A phenylalanine on a loop, next to strands that mix valines and tyrosines with glutamates, marks the binding site on this DUF4926 domain-containing protein from Flavobacteriaceae.

The target sequence: MFKLYDVVKSKKEISEDIPIDTTGTVVMVYDEFTPIAYEVEFVNNEMETINVVTVEEEDIRSDSSDL

The starting binder, a nanobody: QVQLVESGGGLVQPGGSLRLSCAASGSDFSLNVYGWYRQAPGKQRELVAHILLQDYTAYADSVKGRFTISRDNAKNTVYLQMNSLKPEDTAVYYCNERRPPRVRGGYFGGRVIESWGQGTQVTVSS

Every structure and every shift in binding here comes from a computer's prediction of the interface, and none is measured. Residues are numbered sequentially along each chain, not by an antibody scheme.

At the start, the binder's CDR2 loop lies along target Val52, Val53 and Thr54, and joins framework residues around that phenylalanine, target Phe33. CDR3 crosses target Val27 and Met28 to reach Glu41. Each candidate carries changes to the binder and is compared with the reference, the best design so far.

Problem: What happens to binding with Leu53→Phe, Tyr59→Gln and Pro100→Leu?

Solution: It is predicted to fall sharply. In the reference, binder Leu53 rests against target Glu39 and Val52, Pro100 meets target Met28, and Tyr59 grazes target Phe33. The candidate cannot be placed reliably on the target, and no single change can be blamed.

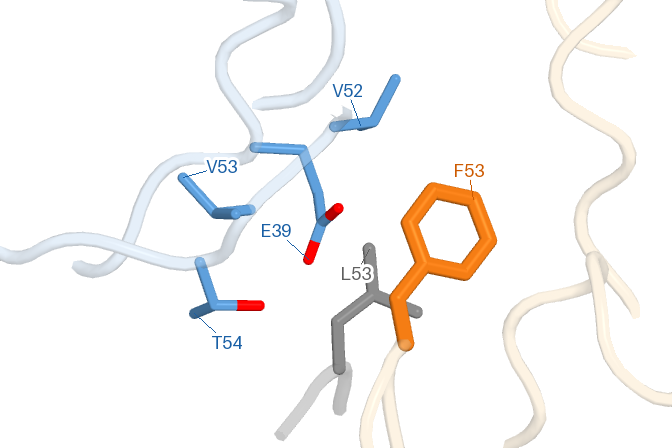
Leu53→Phe beside target Glu39, Val52 and Thr54, with the old side chain gray, the new one orange and target residues blue. Each close-up shows one of several predicted models, with close polar atoms joined by dashes; the description keeps to bonds found in a majority of the models.

Problem: Could you tell whether Gln54→Trp with Val103→Gln improves affinity?

Solution: Predicted affinity drops steeply. Binder Gln54 normally hydrogen-bonds to the backbone of target Thr54, while Val103 lies against target Tyr5 and Val27. With both replaced, no dependable binding arrangement emerges to show which matters more.

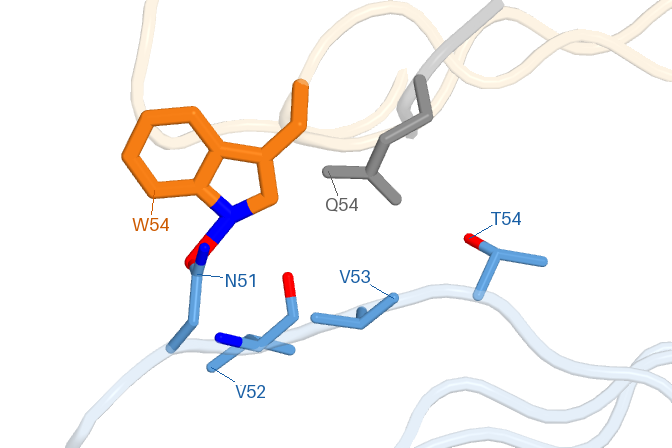
Gln54→Trp near target Val52, Val53 and Thr54.

Problem: Following Arg104→Gly, how does the candidate compare with the reference?

Solution: It is predicted to bind better and becomes the reference. This CDR3 position gives up side-chain contacts with target Thr25, Glu41, Val43 and Met47, but keeps its backbone hydrogen bond to Glu41. Elsewhere, binder Gln54 gains a hydrogen bond to the backbone of target Val52, Pro100 reaches target Glu39, and Val103 leaves target Tyr5. Flexible glycine may let the loops settle more comfortably, so a side chain with many contacts is not necessarily an asset.

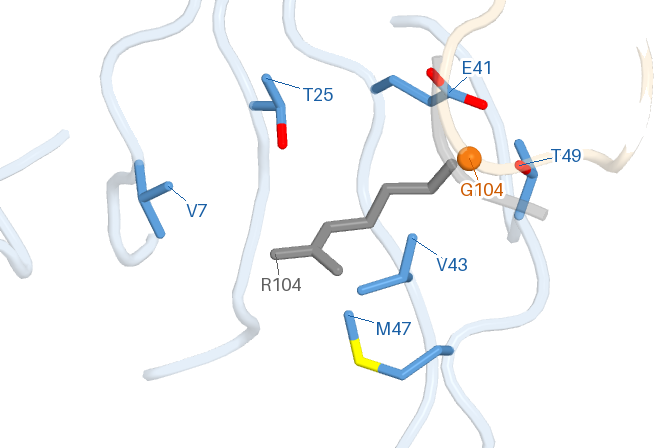
Arg104→Gly among target Thr25, Glu41, Val43 and Met47.

Problem: Is binding gained or reduced with Val103→Ala?

Solution: Greatly reduced, by prediction. Binder Val103 now sits against target Thr25 and Val27, and trimming it to alanine leaves the binder's placement uncertain. In this version of CDR3, valine's branched side chain may help seat the loop.

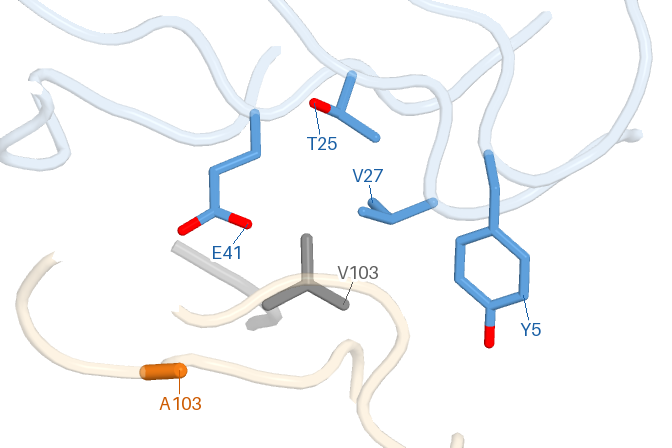
Val103→Ala, overlaid on the earlier design's pose, near target Thr25, Val27 and Glu41.

Problem: Does Val103→Leu with Val112→Trp weaken binding?

Solution: Yes, computed binding is far weaker. Binder Val103 meets target Thr25 and Val27, and Val112 meets target Met28. Both replacements are hydrophobic but larger, so crowding is plausible, though there is no trustworthy complex to confirm it.

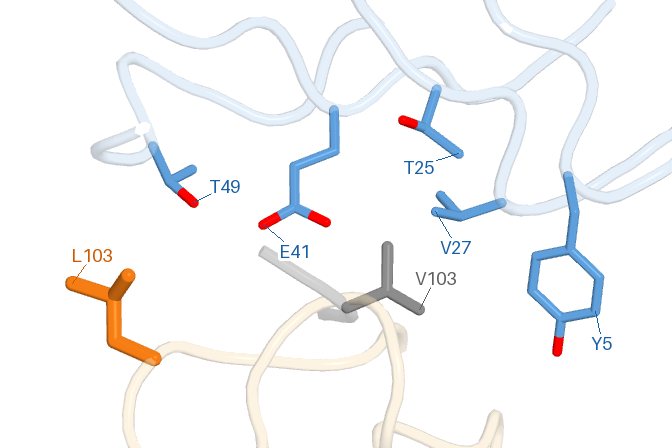
Val103→Leu, overlaid on the earlier design's pose, near target Tyr5, Thr25 and Val27.

Problem: What happens to binding with Ala58→Gln, Arg98→Lys and Val103→Arg?

Solution: It is expected to go up, and all three changes enter the reference. In CDR2, Gln58 stays against target Phe33 and adds a hydrogen bond to the backbone of target Pro35, something alanine's side chain cannot do. Binder Lys98 keeps the contact with target Met28. Arg103 loses valine's packing against target Thr25 and Val27 yet retains the backbone bond to Glu41, so valine is dispensable in this combination. The new hydrogen bond is an appealing explanation, but its effect is not isolated.

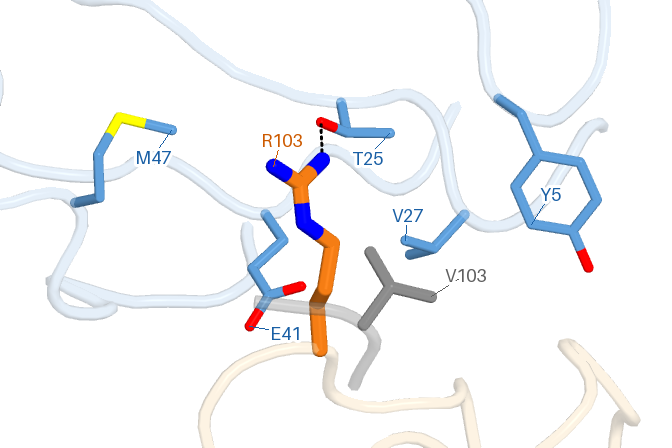
Val103→Arg near target Thr25, Val27 and Glu41.

Problem: Would you say that Leu53→Ile improves affinity?

Solution: No, modelled affinity drops a long way. Binder Ile53 keeps a backbone hydrogen bond to target Thr54 and adds one to Glu39, but loses touch with target Val52. Its neighbours suffer too: Gln54 loses its hydrogen bonds to the backbone of target Val52 and Thr54, and Tyr56 leaves target Ala37. Isoleucine branches closer to the backbone than leucine, which may be enough to shift CDR2 along the strand.

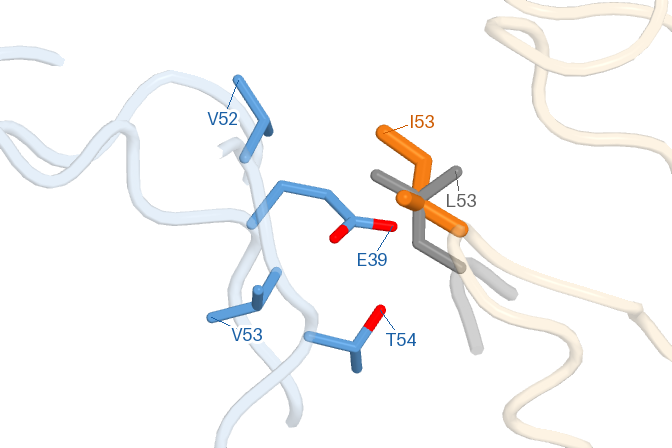
Leu53→Ile beside target Glu39, Val52 and Thr54.

Problem: After Leu53→Tyr, Lys98→Glu and Pro101→Arg, how does binding compare with the reference?

Solution: It is predicted to be far worse, with no credible docked arrangement. The changes disturb CDR2 at target Glu39 and Val52, and CDR3 at target Val27 and Met28. A bulky ring at the first spot or altered charges beside the hydrophobic second could each be responsible.

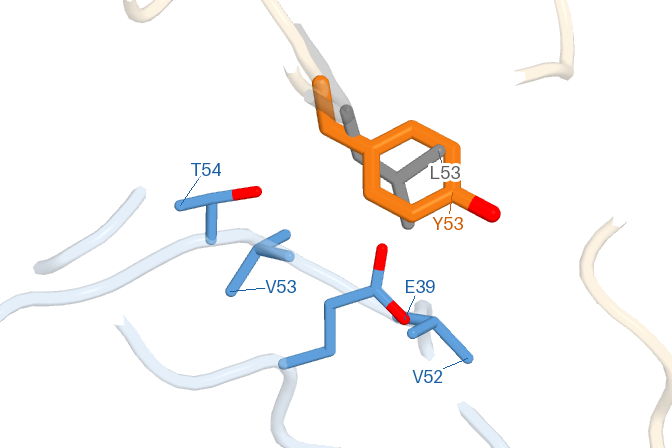
Leu53→Tyr beside target Glu39, Val52 and Thr54.

Problem: Is binding gained or reduced with Leu53→Lys, Gln54→Leu and Lys98→Val?

Solution: Heavily reduced in the prediction, and the binder finds no clear position. Lysine might seem a natural partner for target Glu39, but any attraction fails to rescue this combination. Binder Leu54 lacks the amide that bonds to the target backbone, and Val98 may be too short to reach target Met28.

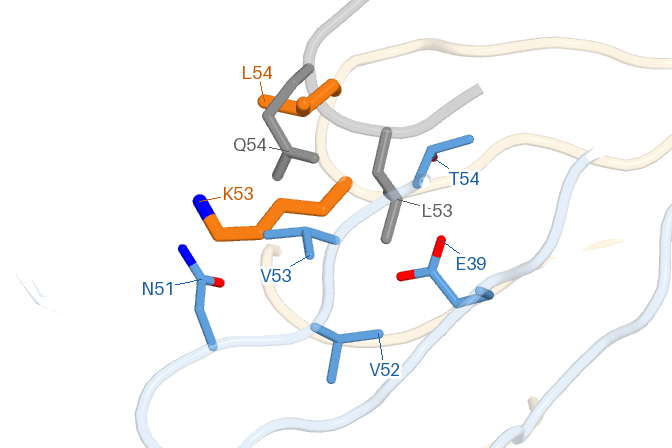
Leu53→Lys and Gln54→Leu near target Glu39, Val52, Val53 and Thr54.

Problem: Does Leu53→Gln with Lys98→Arg weaken binding?

Solution: Yes, the predicted loss is large. Binder Gln53 trades packing against target Val52 for Val53 and Thr54, and binder Gln54 loses its bond to the Val52 backbone. Arg98 still meets target Met28, though Pro100 no longer does, and a new backbone bond from Gly104 to target Thr49 does not compensate. The loss at Val52 echoes the isoleucine candidate, which casts suspicion on position 53.

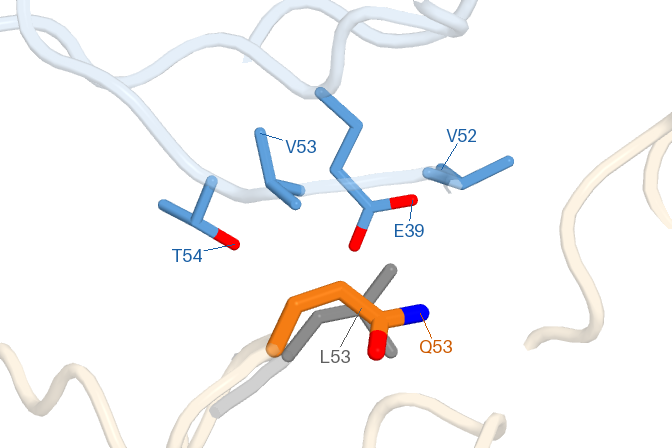
Leu53→Gln beside target Glu39, Val52, Val53 and Thr54.

Problem: What happens to binding with Leu53→Ile and Gln58→Ala?

Solution: It is expected to go far down, and the complex is too uncertain to read. Isoleucine is already costly alone, and alanine also removes the side chain that bonds to the backbone of target Pro35.

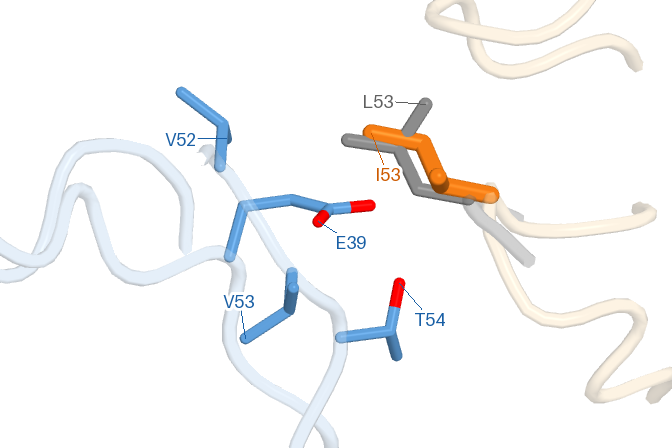
Leu53→Ile with target Glu39, Val52, Val53 and Thr54.

Problem: Can you tell whether Lys98→Arg, Arg103→Ala and Gly104→Leu improve affinity?

Solution: Computed affinity holds about steady, so the reference stays. Binder Ala103 and Leu104 keep their backbone bonds to target Glu41, and Arg98 stays on target Met28. Ala103 also touches target Thr25, while Arg102 gains contact with target Glu41. Alanine at 103, so damaging earlier, is tolerated in this company: a change's effect depends on the sequence around it.

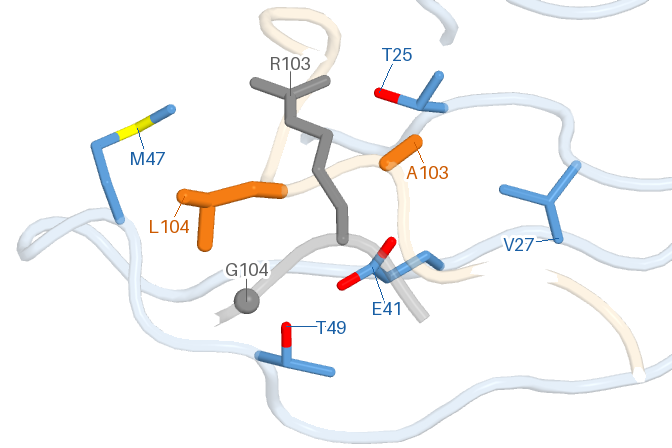
Arg103→Ala and Gly104→Leu near target Thr25, Glu41 and Met47.

Problem: Following Phe108→Tyr and Arg111→Gly, how does the candidate compare with the reference?

Solution: It binds better in the prediction, and both changes are carried forward. Neither old CDR3 residue has a lasting contact with the target. Tyr108 now lies against target Tyr5, Thr25, Val27 and Glu41, and hydrogen-bonds to Glu41. A ring tipped with a hydroxyl suits a largely nonpolar patch edged by an acid. Gly111 only brushes target Tyr5, but may give the loop freedom to bring that ring in, so the credit belongs to the pair.

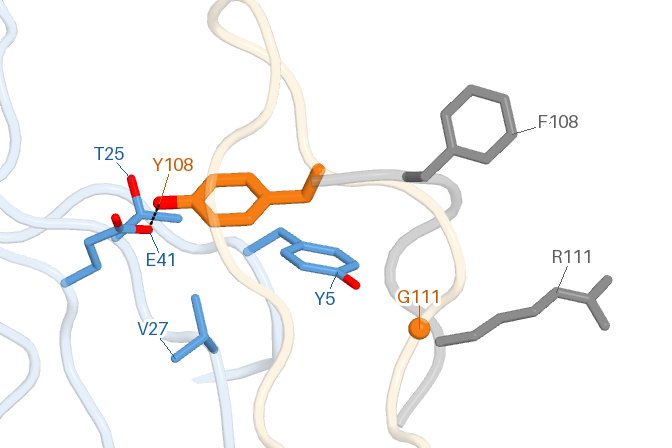
Phe108→Tyr and Arg111→Gly near target Tyr5, Thr25, Val27 and Glu41, with the old binder overlaid on the new pose.

Problem: Is binding gained or reduced with Gln54→Glu and Gln58→Gly?

Solution: Reduced, as modelled. Binder Glu54 still touches target Val53 but loses the hydrogen bonds to the backbone of target Val52 and Thr54, probably because a carboxylate cannot donate them as an amide can. Gly58 loses the bond to target Pro35 and scarcely reaches Phe33. Either change could contribute.

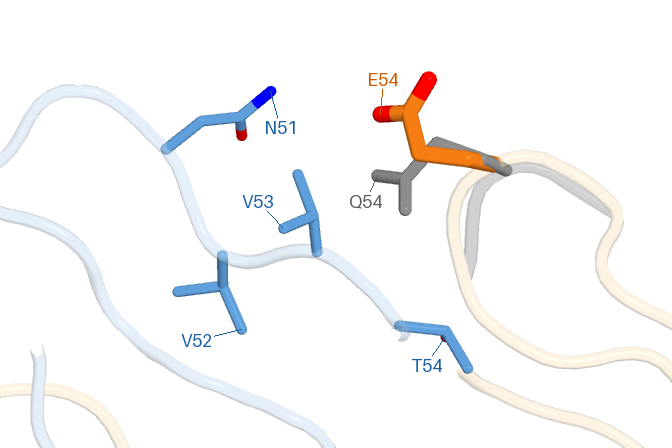
Gln54→Glu near target Val52, Val53 and Thr54.

Problem: Do Tyr59→Trp, Pro101→Ile and Val112→Trp weaken binding?

Solution: Yes, predicted binding weakens greatly. Binder Trp59 grazes target Phe33 and Trp112 meets target Met28, much like their predecessors, but Ile101 loses proline's contact with target Val27. The loosening spreads through CDR3: Lys98 leaves target Met28, Arg103 stops packing against target Glu41, and Tyr108 leaves target Tyr5. Losing proline's rigidity or adding tryptophan's bulk may reshape the loop.

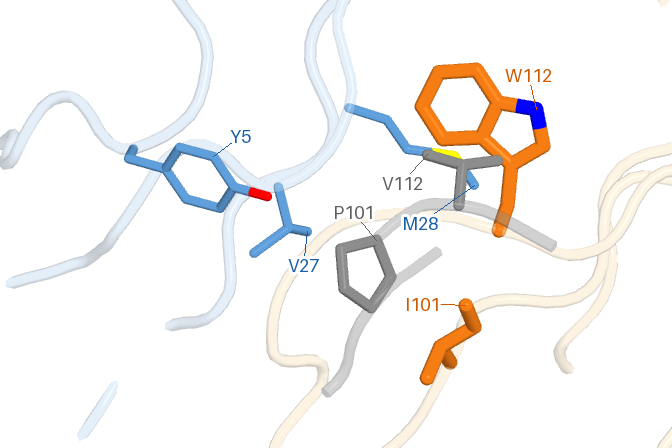
Pro101→Ile and Val112→Trp near target Tyr5, Val27 and Met28.

Problem: What happens to binding with Tyr56→Asp?

Solution: It is predicted to plunge. In CDR2, Tyr56 covers target Ala37, Thr54 and Glu56 and hydrogen-bonds to that glutamate. Aspartate manages only a faint touch on Thr54, and a new contact between binder Pro100 and target Val27 does not make up the loss. The short acid probably both leaves the surface uncovered and repels target Glu56.

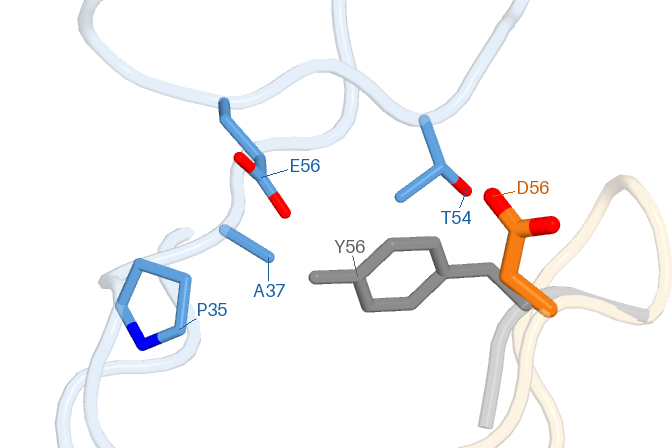
Tyr56→Asp near target Ala37, Thr54 and Glu56.

The best design overall carries Ala58→Gln, Arg98→Lys, Val103→Arg, Arg104→Gly, Phe108→Tyr and Arg111→Gly. It is predicted to bind far better than the start, with a confidently modelled interface.

Its sequence: QVQLVESGGGLVQPGGSLRLSCAASGSDFSLNVYGWYRQAPGKQRELVAHILLQDYTQYADSVKGRFTISRDNAKNTVYLQMNSLKPEDTAVYYCNEKRPPRRGGGYYGGGVIESWGQGTQVTVSS

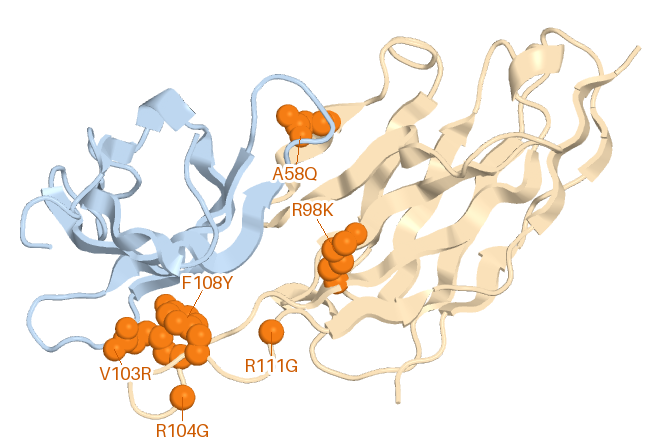
The whole final complex, with the target pale blue, the binder pale orange and side chains that differ from the start as orange spheres.

Against this target, the predictions favor a CDR2 fitted closely to the strand from target Val52 to Thr54. That means leucine at binder position 53, glutamine at 54 to bond with the target backbone, and tyrosine at 56 to cover target Ala37 and bond with Glu56. Glutamine at binder 58 suits the loop bearing target Phe33 and Pro35, although the evidence for both glutamines comes from combined changes.

In CDR3, they favor keeping Pro100, Pro101, Val112 and a long basic residue at 98 over target Val27 and Met28, with Tyr108, accompanied by Gly111, reaching target Tyr5 and Glu41. Binder positions 103 and 104 engage Glu41 largely through their backbone, and their best side chains depend on context. The things to avoid are replacing binder Leu53, even with its isomer, putting a short acid at 56, and combining bulkier residues where CDR3 crosses target Val27 and Met28.